The target was a bacterial DUF2249 domain-containing protein.

Target sequence: MALRWVESMNEIQLDNRGLHPPEPMIRILEALDNMNGPGKLTAIMERQPRFLFPELETRGLRYTCEPNGEGYLLTVERDA

Starting antibody Fv, numbered sequentially along each chain: VH: EVQLVQSGAEVKKPGASVKVSCKASGYSITIGFIHWVRQAPGQGLEWMGRIDPRSGEANYAQKFQGRVTMTRDTSISTAYMELSRLRSDDTAVYYCARFQMGYWGQGTLVTVSS VL: QSVLTQPPSVSEAPRQRVTISCSGSSSKFADLDVHWYQQLPGKAPKLLIYYDDERPAGVSDRFSGSKSGTSASLAISGLQSEDEADYYCAASDSSFKNLVFGGGTKLTVL

Backbone model:
Amino acid sequence: MALRWVESMNEIQLDNRGLHPPEPMIRILEALDNMNGPGKLTAIMERQPRFLFPELETRGLRYTCEPNGEGYLLTVERDA
Amino acid sequence: EVQLVQSGAEVKKPGASVKVSCKASGYSITIGFIHWVRQAPGQGLEWMGRIDPRSGEANYAQKFQGRVTMTRDTSISTAYMELSRLRSDDTAVYYCARFQMGYWGQGTLVTVSS
Amino acid sequence: QSVLTQPPSVSEAPRQRVTISCSGSSSKFADLDVHWYQQLPGKAPKLLIYYDDERPAGVSDRFSGSKSGTSASLAISGLQSEDEADYYCAASDSSFKNLVFGGGTKLTVL
Repeated sequence: MALRWVESMNEIQLDNRGLHPPEPMIRILEALDNMNGPGKLTAIMERQPRFLFPELETRGLRYTCEPNGEGYLLTVERDA
Repeated sequence: EVQLVQSGAEVKKPGASVKVSCKASGYSITIGFIHWVRQAPGQGLEWMGRIDPRSGEANYAQKFQGRVTMTRDTSISTAYMELSRLRSDDTAVYYCARFQMGYWGQGTLVTVSS
Repeated sequence: QSVLTQPPSVSEAPRQRVTISCSGSSSKFADLDVHWYQQLPGKAPKLLIYYDDERPAGVSDRFSGSKSGTSASLAISGLQSEDEADYYCAASDSSFKNLVFGGGTKLTVL
């Protein structure tokens, strides 16, 4: 049996505060590109990354971007 | 480190097509959109469209709908823009750009002359 | 919003400050992010300002951006001859899927 019972889905947490554009976008997209199978990425952002949203939509990913303190929490999910 | 290297200048006749290439390095071509922008001599920048290299899905500016095709070959990290039914007013420098257009290719001059 | 209006040219003396405006014709302009690009003669454009007011790494703090209502501005302080260039604003259209450039502004440092 090749199936791994680690059973954990991919979970990636990024802190994009203090970074200069376009580095926050690059980090998010690179992490998503390397994600194998279902999982979740969360990123602490200083602002809504509006230019990222079309890139997520064309990938068929679900996302939310909600206020969190003085910034935002971006959550991106890939379903099974 | 991020680089976009475009194909060389081309001279075309009206009615022909041109296909400009853009080779990406530094990051996998699949991690973000590639945009295409042109600039006629003495004129401003004009957005033509973009492609998602992961899926191949493209979105074109209305002006170019029906004449432009954006594609990619991920195996050689290269995006393409093809413009058909060329006219003299398609003479321009064509650029590819990446990551919210923070990184640009060097430009490809396409001259359309009879 | 499919048109961004910039003055065709601006000029100012060395070491002074200049502003370049970018106006949208739609009330939705306030909801859009504006980017600014510098194009030196014979060169590809270079990003100066993301998201109205953020500078990429390596861009001098002499460049600043702002946006209010239907207008955005690029300010350049401490003008140098090397700042002579064309400057373009860009924003998404009202669908948030397409980009539109302003017509560009030629800056002359007298």

All structures and effects on binding described here came from computation, and none was measured in an experiment.

Design 1 made heavy-chain F33Y/Y103F, and predicted affinity was far lower than at the start. F33, in CDR-H1, had rested against target P54, E55 and T58, while Y103, in CDR-H3, had met target P22. The variant could not be placed reliably on the target. Adding a hydroxyl to one ring and removing it from another looked mild, so at least one site may have been very particular. The starting Fv remained the working design, the basis for further changes and comparisons.

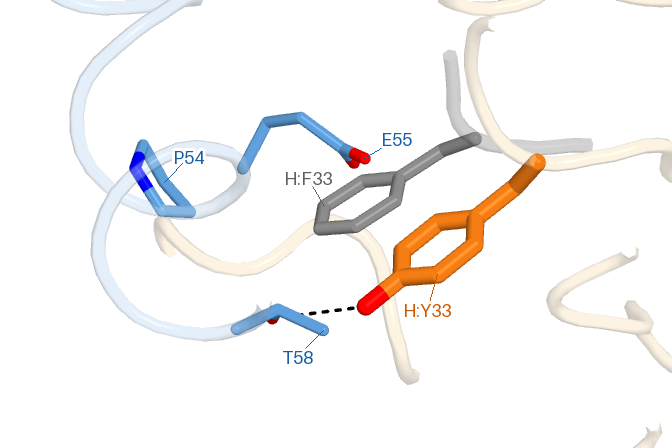
Heavy-chain F33Y is shown with target P54, E55 and T58, with the old side chain gray, the new one orange and target residues blue. Each close-up shows one of several predicted models, with close polar atoms joined by dashes; the text goes by what most predictions agree on, which may be fewer bonds.

With heavy-chain G32R/F99L in design 2, computed binding went down sharply. G32 had only grazed target L29, E55 and R59, and F99 had covered target P22 and I26. No dependable complex emerged. Arginine may have needed more room than the glycine site offered, or leucine may have been a poor substitute for a flat ring.

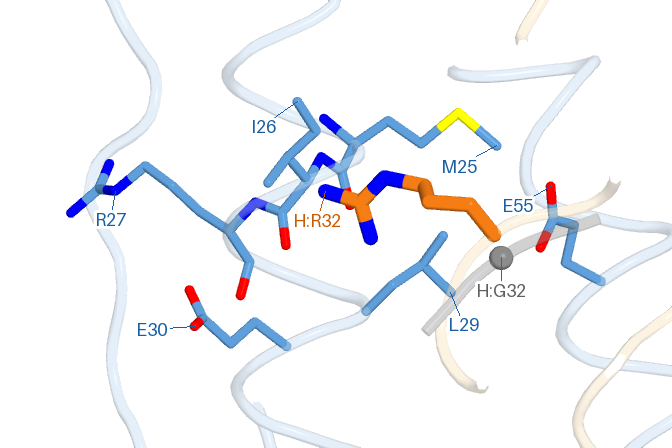
Heavy-chain G32R is overlaid on the earlier pose near target M25, I26, L29, E30 and E55.

Design 3 paired heavy-chain Y103K with light-chain Y50G, which was expected to hurt badly. Both tyrosines had touched target P22, and Y50, a framework residue, had also reached target P21. The variant's placement was uncertain. Aromatic faces stack well against proline, so stripping both from this loop plausibly removed important support.

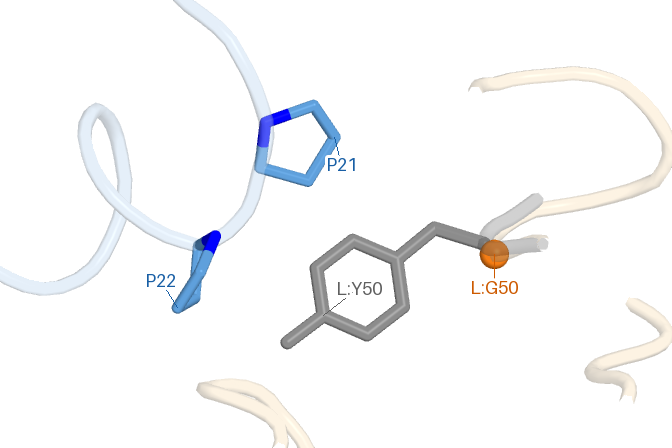
Light-chain Y50G is overlaid on the earlier pose beside target P21 and P22.

Predicted affinity was lower for design 4, heavy-chain S55R with light-chain D31H. S55 had made no lasting target contact, and D31 had hydrogen bonded to target R50 through its backbone, which histidine could also do. The new complex was poorly defined, and the old contacts did not explain the loss.

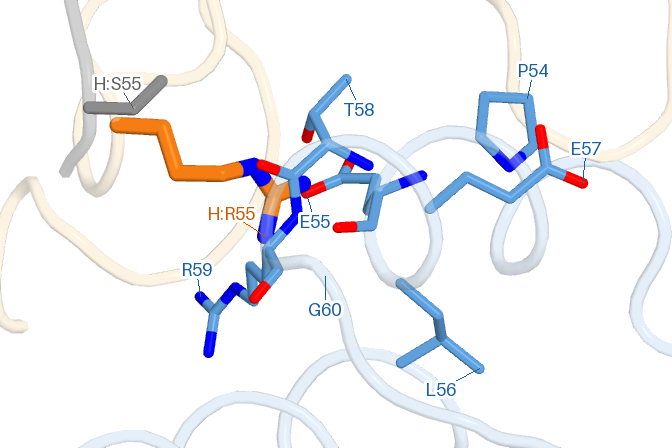
Heavy-chain S55R is overlaid on the earlier pose beside target residues P54 through G60.

Design 5 introduced heavy-chain A58T/Q100W, and computed binding went up. Q100, in CDR-H3, had lain against target M25 and F51. Tryptophan kept those contacts, extended to target P22, L29, L52 and E55, and hydrogen bonded to E55 and the F51 backbone. Its broad ring and NH group seemed suited to a hydrophobic patch with polar edges. Heavy-chain position 58 made no persistent contact before or after, though an indirect effect was possible. Despite heavy-chain T30 and I31 losing touch with target D33, this became the working design.

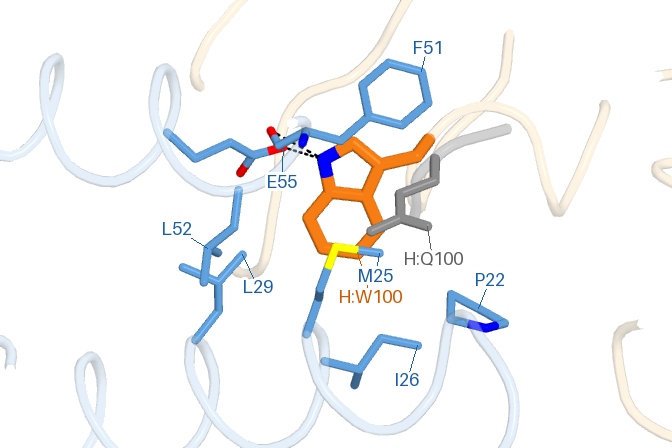
Heavy-chain Q100W is shown among target P22, M25, L29, F51, L52 and E55.

In design 6, heavy-chain G32M with light-chain Y51E/L99Y gave a much lower predicted affinity. Light-chain Y51, in CDR-L2, had contacted target P21, M25 and R47, and light-chain L99 had touched target F51. The variant found no convincing position. Glutamate gave up the tyrosine's broad surface, while methionine and tyrosine added bulk at the other sites, so lost packing and crowding were both possible.

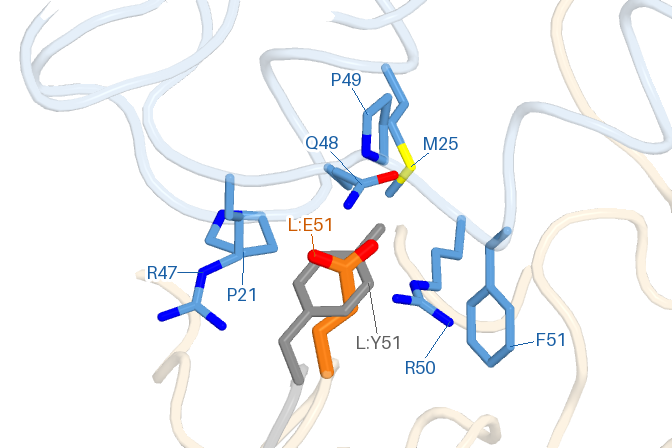
Light-chain Y51E is overlaid on the earlier pose near target P21, M25, R47 and F51.

Heavy-chain F99R and light-chain Y51R, combined in design 7, were expected to hurt greatly. The replaced rings had covered target P21, P22, M25 and I26 between them, and without them the binding arrangement was unresolved. Charged side chains were probably ill suited to this nonpolar surface, especially with target R47 nearby.

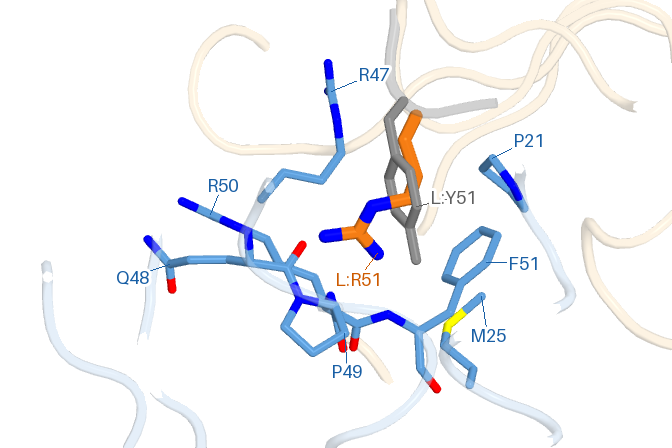
Light-chain Y51R is overlaid on the earlier pose near target P21, M25, R47 and R50.

Design 8 carried light-chain Y51R/E54Y, and computed binding fell steeply. E54 had touched target P21 and formed a salt bridge with target R47, although it also sat near the like charge of target E46. No trustworthy complex was obtained. Together the changes made CDR-L2 more positive, a likely mismatch with R47.

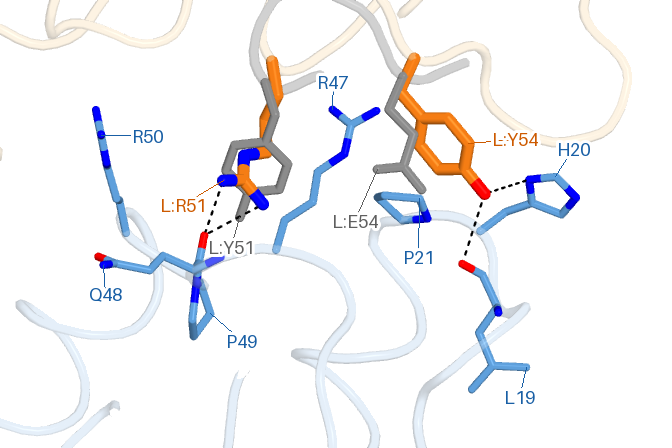
Light-chain Y51R/E54Y is shown with target H20, P21, R47 and R50.

For design 9, heavy-chain F33K/F99I with light-chain E54V, predicted affinity was far lower. The changes removed the rings facing target P54 and P22, along with the acid paired with target R47. The Fv had no well-defined placement, and any of these losses could have been responsible.

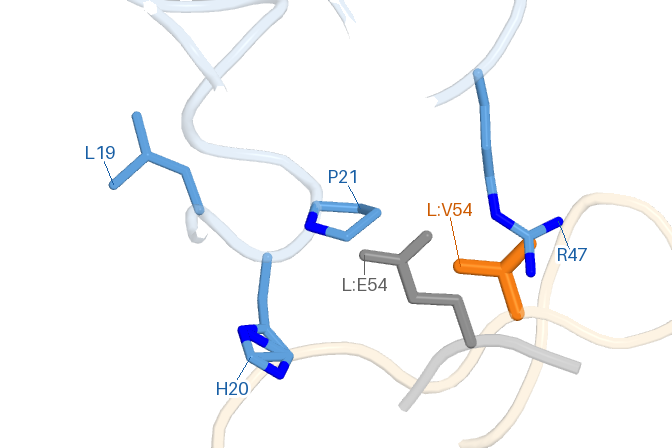
Light-chain E54V is shown with target L19, H20, P21 and R47.

Design 10 tried heavy-chain G32R/F99I, and computed binding went down a long way. As in design 2, a large residue replaced the glycine near target L29 and E55, an aliphatic one replaced the ring over target P22 and I26, and the complex was uncertain. Because both designs shared G32R, they could not show whether F99 needed to be aromatic.

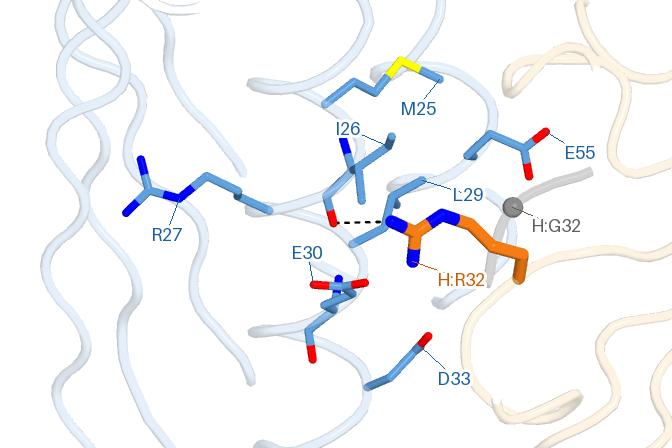
Heavy-chain G32R is shown near target I26, L29, E30, D33 and E55.

Design 11 combined heavy-chain E57L with light-chain Y51K/E54I and was expected to hurt severely. Heavy-chain E57 had leaned on target T58, and both light-chain residues had engaged target P21 and R47. The variant did not settle reliably on the target. As in design 8, losing a ring and an acid while adding a positive charge probably spoiled the fit to R47.

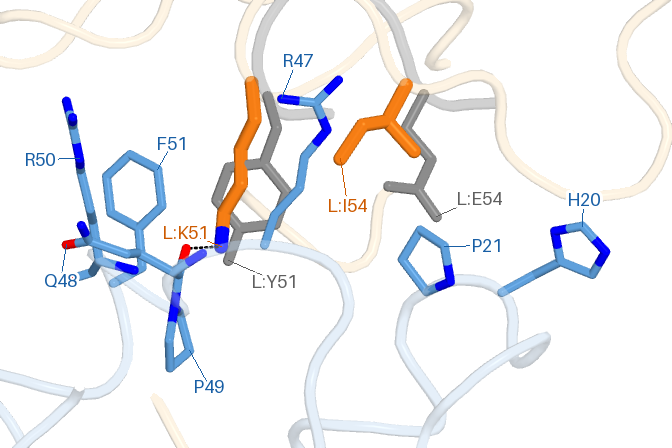
Light-chain Y51K/E54I is shown with target H20, P21, R47 and R50.

Predicted affinity was much lower with heavy-chain Y103S and light-chain F96L in design 12. In the working design, Y103 had only brushed target P22, and F96, in CDR-L3, had been marginal against target R50 and P54. The variant's position was doubtful. Such faint contacts did not account for so large a drop, though either ring might have supported the antibody's own loops.

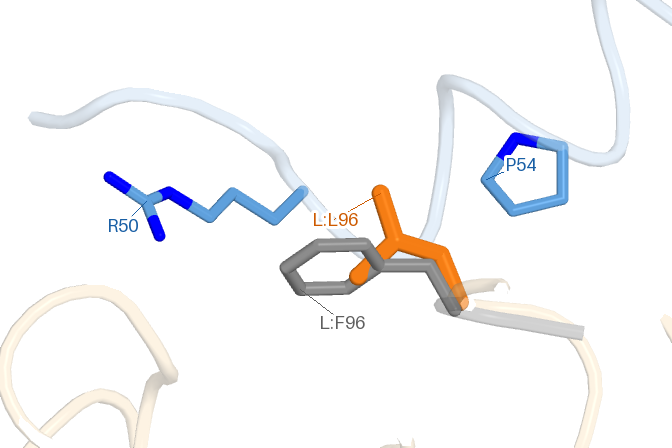
Light-chain F96L is shown with target R50 and P54.

Design 13 joined heavy-chain G102Y to light-chain F96R, and predicted affinity was higher. G102 had offered no stable contact, whereas tyrosine lay against target P21 and P22. R96 replaced a marginal contact with a salt bridge to target E57. Light-chain Y51 also left target M25 for F51 and hydrogen bonded to the target backbone at R50 and F51, while heavy-chain Y27 and D52 lost contacts with target E30 and T58, respectively. Either the proline packing or the charge pair could have driven the gain, and both changes entered the working design.

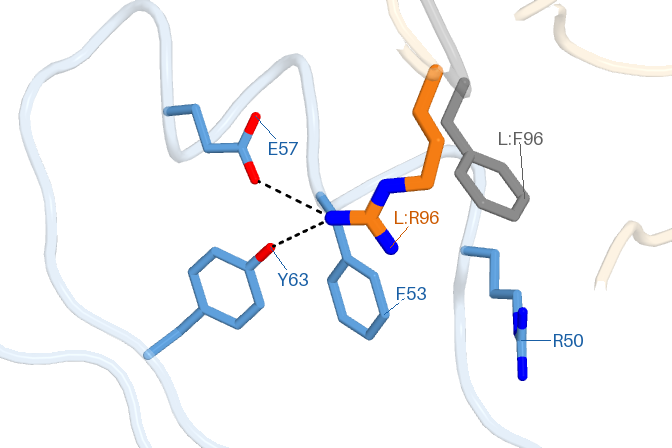
Light-chain F96R is shown with target R50, F53, E57 and Y63.

Heavy-chain I31L/W100Q, in design 14, was expected to help. Leucine kept isoleucine's contacts with target L29 and E30 and added a backbone hydrogen bond to target R59. The restored glutamine still met target M25 and F51 but gave up tryptophan's hydrogen bonds and its contact with target P54. Heavy-chain Y27 and D52 recovered their lost contacts, and the light-chain R55 backbone bonded to target H20. The Fv may have seated better overall, so tryptophan was evidently not essential here. This became the working design.

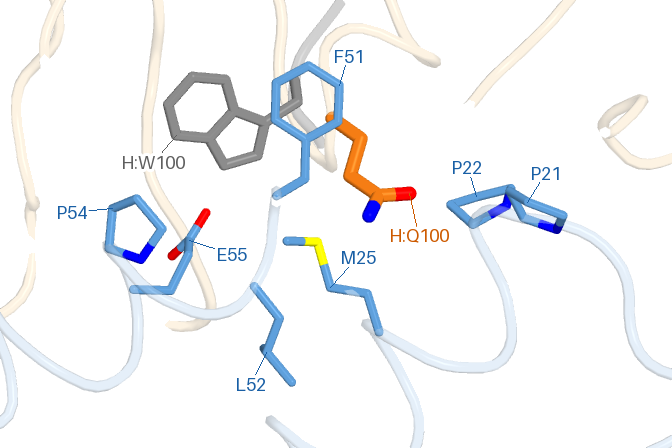
Heavy-chain W100Q is shown with target M25, F51, P54 and E55.

Design 15 made heavy-chain L31V/Y102L, and computed binding went down heavily. Valine touched target I26 and E30 but no longer L29, and the backbone bond to target R59 passed to heavy-chain T30. L102 still met target P22, while light-chain R55 lost its bond to target H20. Valine may have been too short, or leucine may have matched proline less well than a ring had.

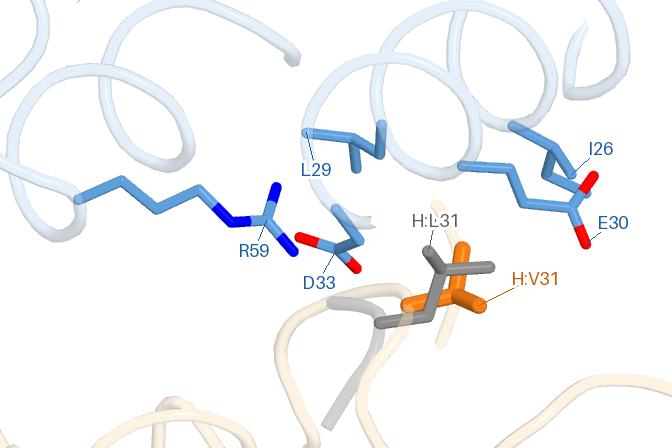
Heavy-chain L31V is shown with target I26, L29, E30, D33 and R59.

With heavy-chain F33L/R54Y and light-chain Y51Q, design 16 had a far lower predicted affinity. L33 kept only target E55 of phenylalanine's partners, losing P54 and T58. Heavy-chain Y54 still touched target R59, without arginine's like charge, but forfeited the salt bridge to target D33. Q51 hydrogen bonded to target R47 and Q48 yet lost the tyrosine's packing along R47 through F51. The lost packing and charge pair probably outweighed small gains elsewhere.

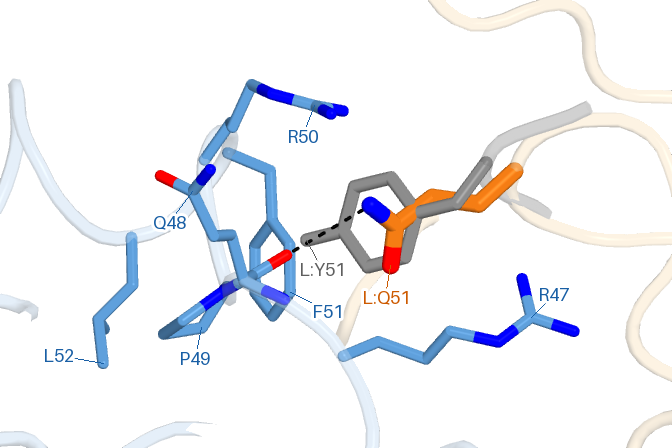
Light-chain Y51Q is shown beside target residues R47 through L52.

Computed binding went up in design 17, heavy-chain E57Q with light-chain H35W/P56H. W35, in CDR-L1, kept histidine's contact with target F51 and also reached target P21. H56, in CDR-L2, turned proline's glancing contact into packing against target H20 and a hydrogen bond to the P21 backbone. Light-chain Y50 engaged H20 too, as light-chain R55 let go of it. Heavy-chain Q57 only skimmed target T58, against which glutamate had rested. Fuller coverage of the H20 loop was a plausible cause, and all three changes joined the working design.

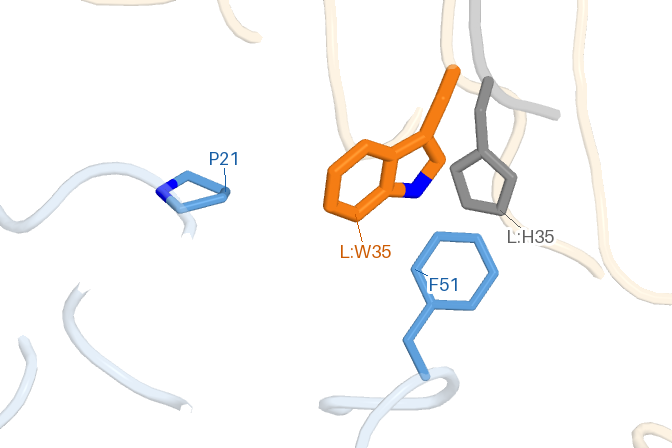
Light-chain H35W is shown with target P21 and F51.

Design 18, heavy-chain Y102S with light-chain E54R, was expected to hurt substantially. Serine lost target P22 and only grazed I26. Light-chain R54 lay against target F51, and the salt bridge to R47 was gone. Light-chain Y50 and H56 lost their packing against target H20, and heavy-chain R54 lost its salt bridge to target D33. These scattered losses suggested that the whole Fv had shifted.

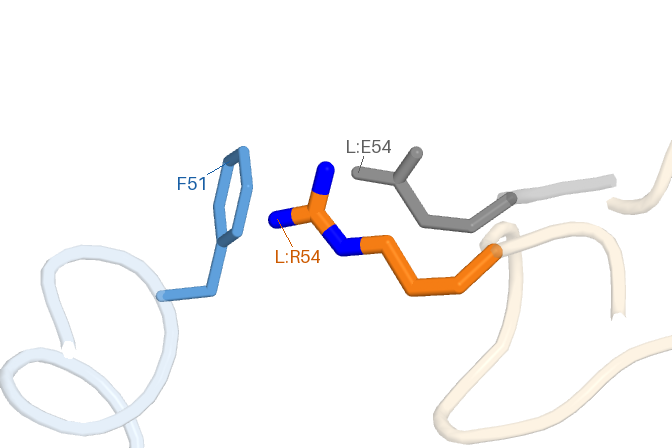
Light-chain E54R is shown near target F51, with the old binder overlaid on the new pose.

Design 17 was the best overall, with a confidently modelled interface and far higher predicted affinity than the start. It carried heavy-chain I31L/E57Q/A58T/G102Y and light-chain H35W/P56H/F96R.

Final sequence: VH: EVQLVQSGAEVKKPGASVKVSCKASGYSITLGFIHWVRQAPGQGLEWMGRIDPRSGQTNYAQKFQGRVTMTRDTSISTAYMELSRLRSDDTAVYYCARFQMYYWGQGTLVTVSS VL: QSVLTQPPSVSEAPRQRVTISCSGSSSKFADLDVWWYQQLPGKAPKLLIYYDDERHAGVSDRFSGSKSGTSASLAISGLQSEDEADYYCAASDSSRKNLVFGGGTKLTVL

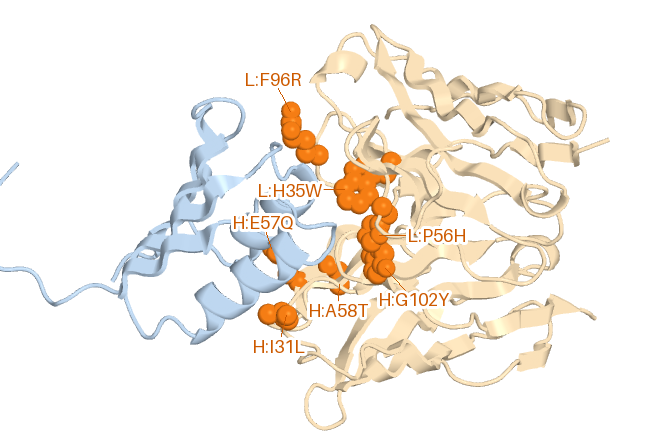
The whole final complex is shown with the target pale blue, the binder pale orange and side chains that differ from the start as orange spheres.

Since every change was tested alongside others, the preferences were inferences. The predictions favored aromatic cover for target H20, P21 and P22, supplied by heavy-chain F99, Y102 and Y103 and light-chain W35, Y50 and H56. They favored light-chain Y51 along target R47 and Q48, with acids at light-chain 53 and 54 for R47 and at light-chain 33 for R50. Target F51 was met by light-chain W35 and L99 and by heavy-chain Q100, a position that also accepted tryptophan. On the helices, the favored partners were heavy-chain Y27 and L31 for target I26, L29 and E30, heavy-chain F33 and D52 for P54, E55 and T58, and heavy-chain R54 for D33. Light-chain R96 was retained, but its salt bridge did not persist in the final model.

The predictions disfavored designs that put bulk at heavy-chain G32, replaced the rings at heavy-chain 33, 99, 102 or 103 or light-chain 50 or 51, or traded the light-chain E54 acid facing target R47 for a hydrophobic or positive side chain.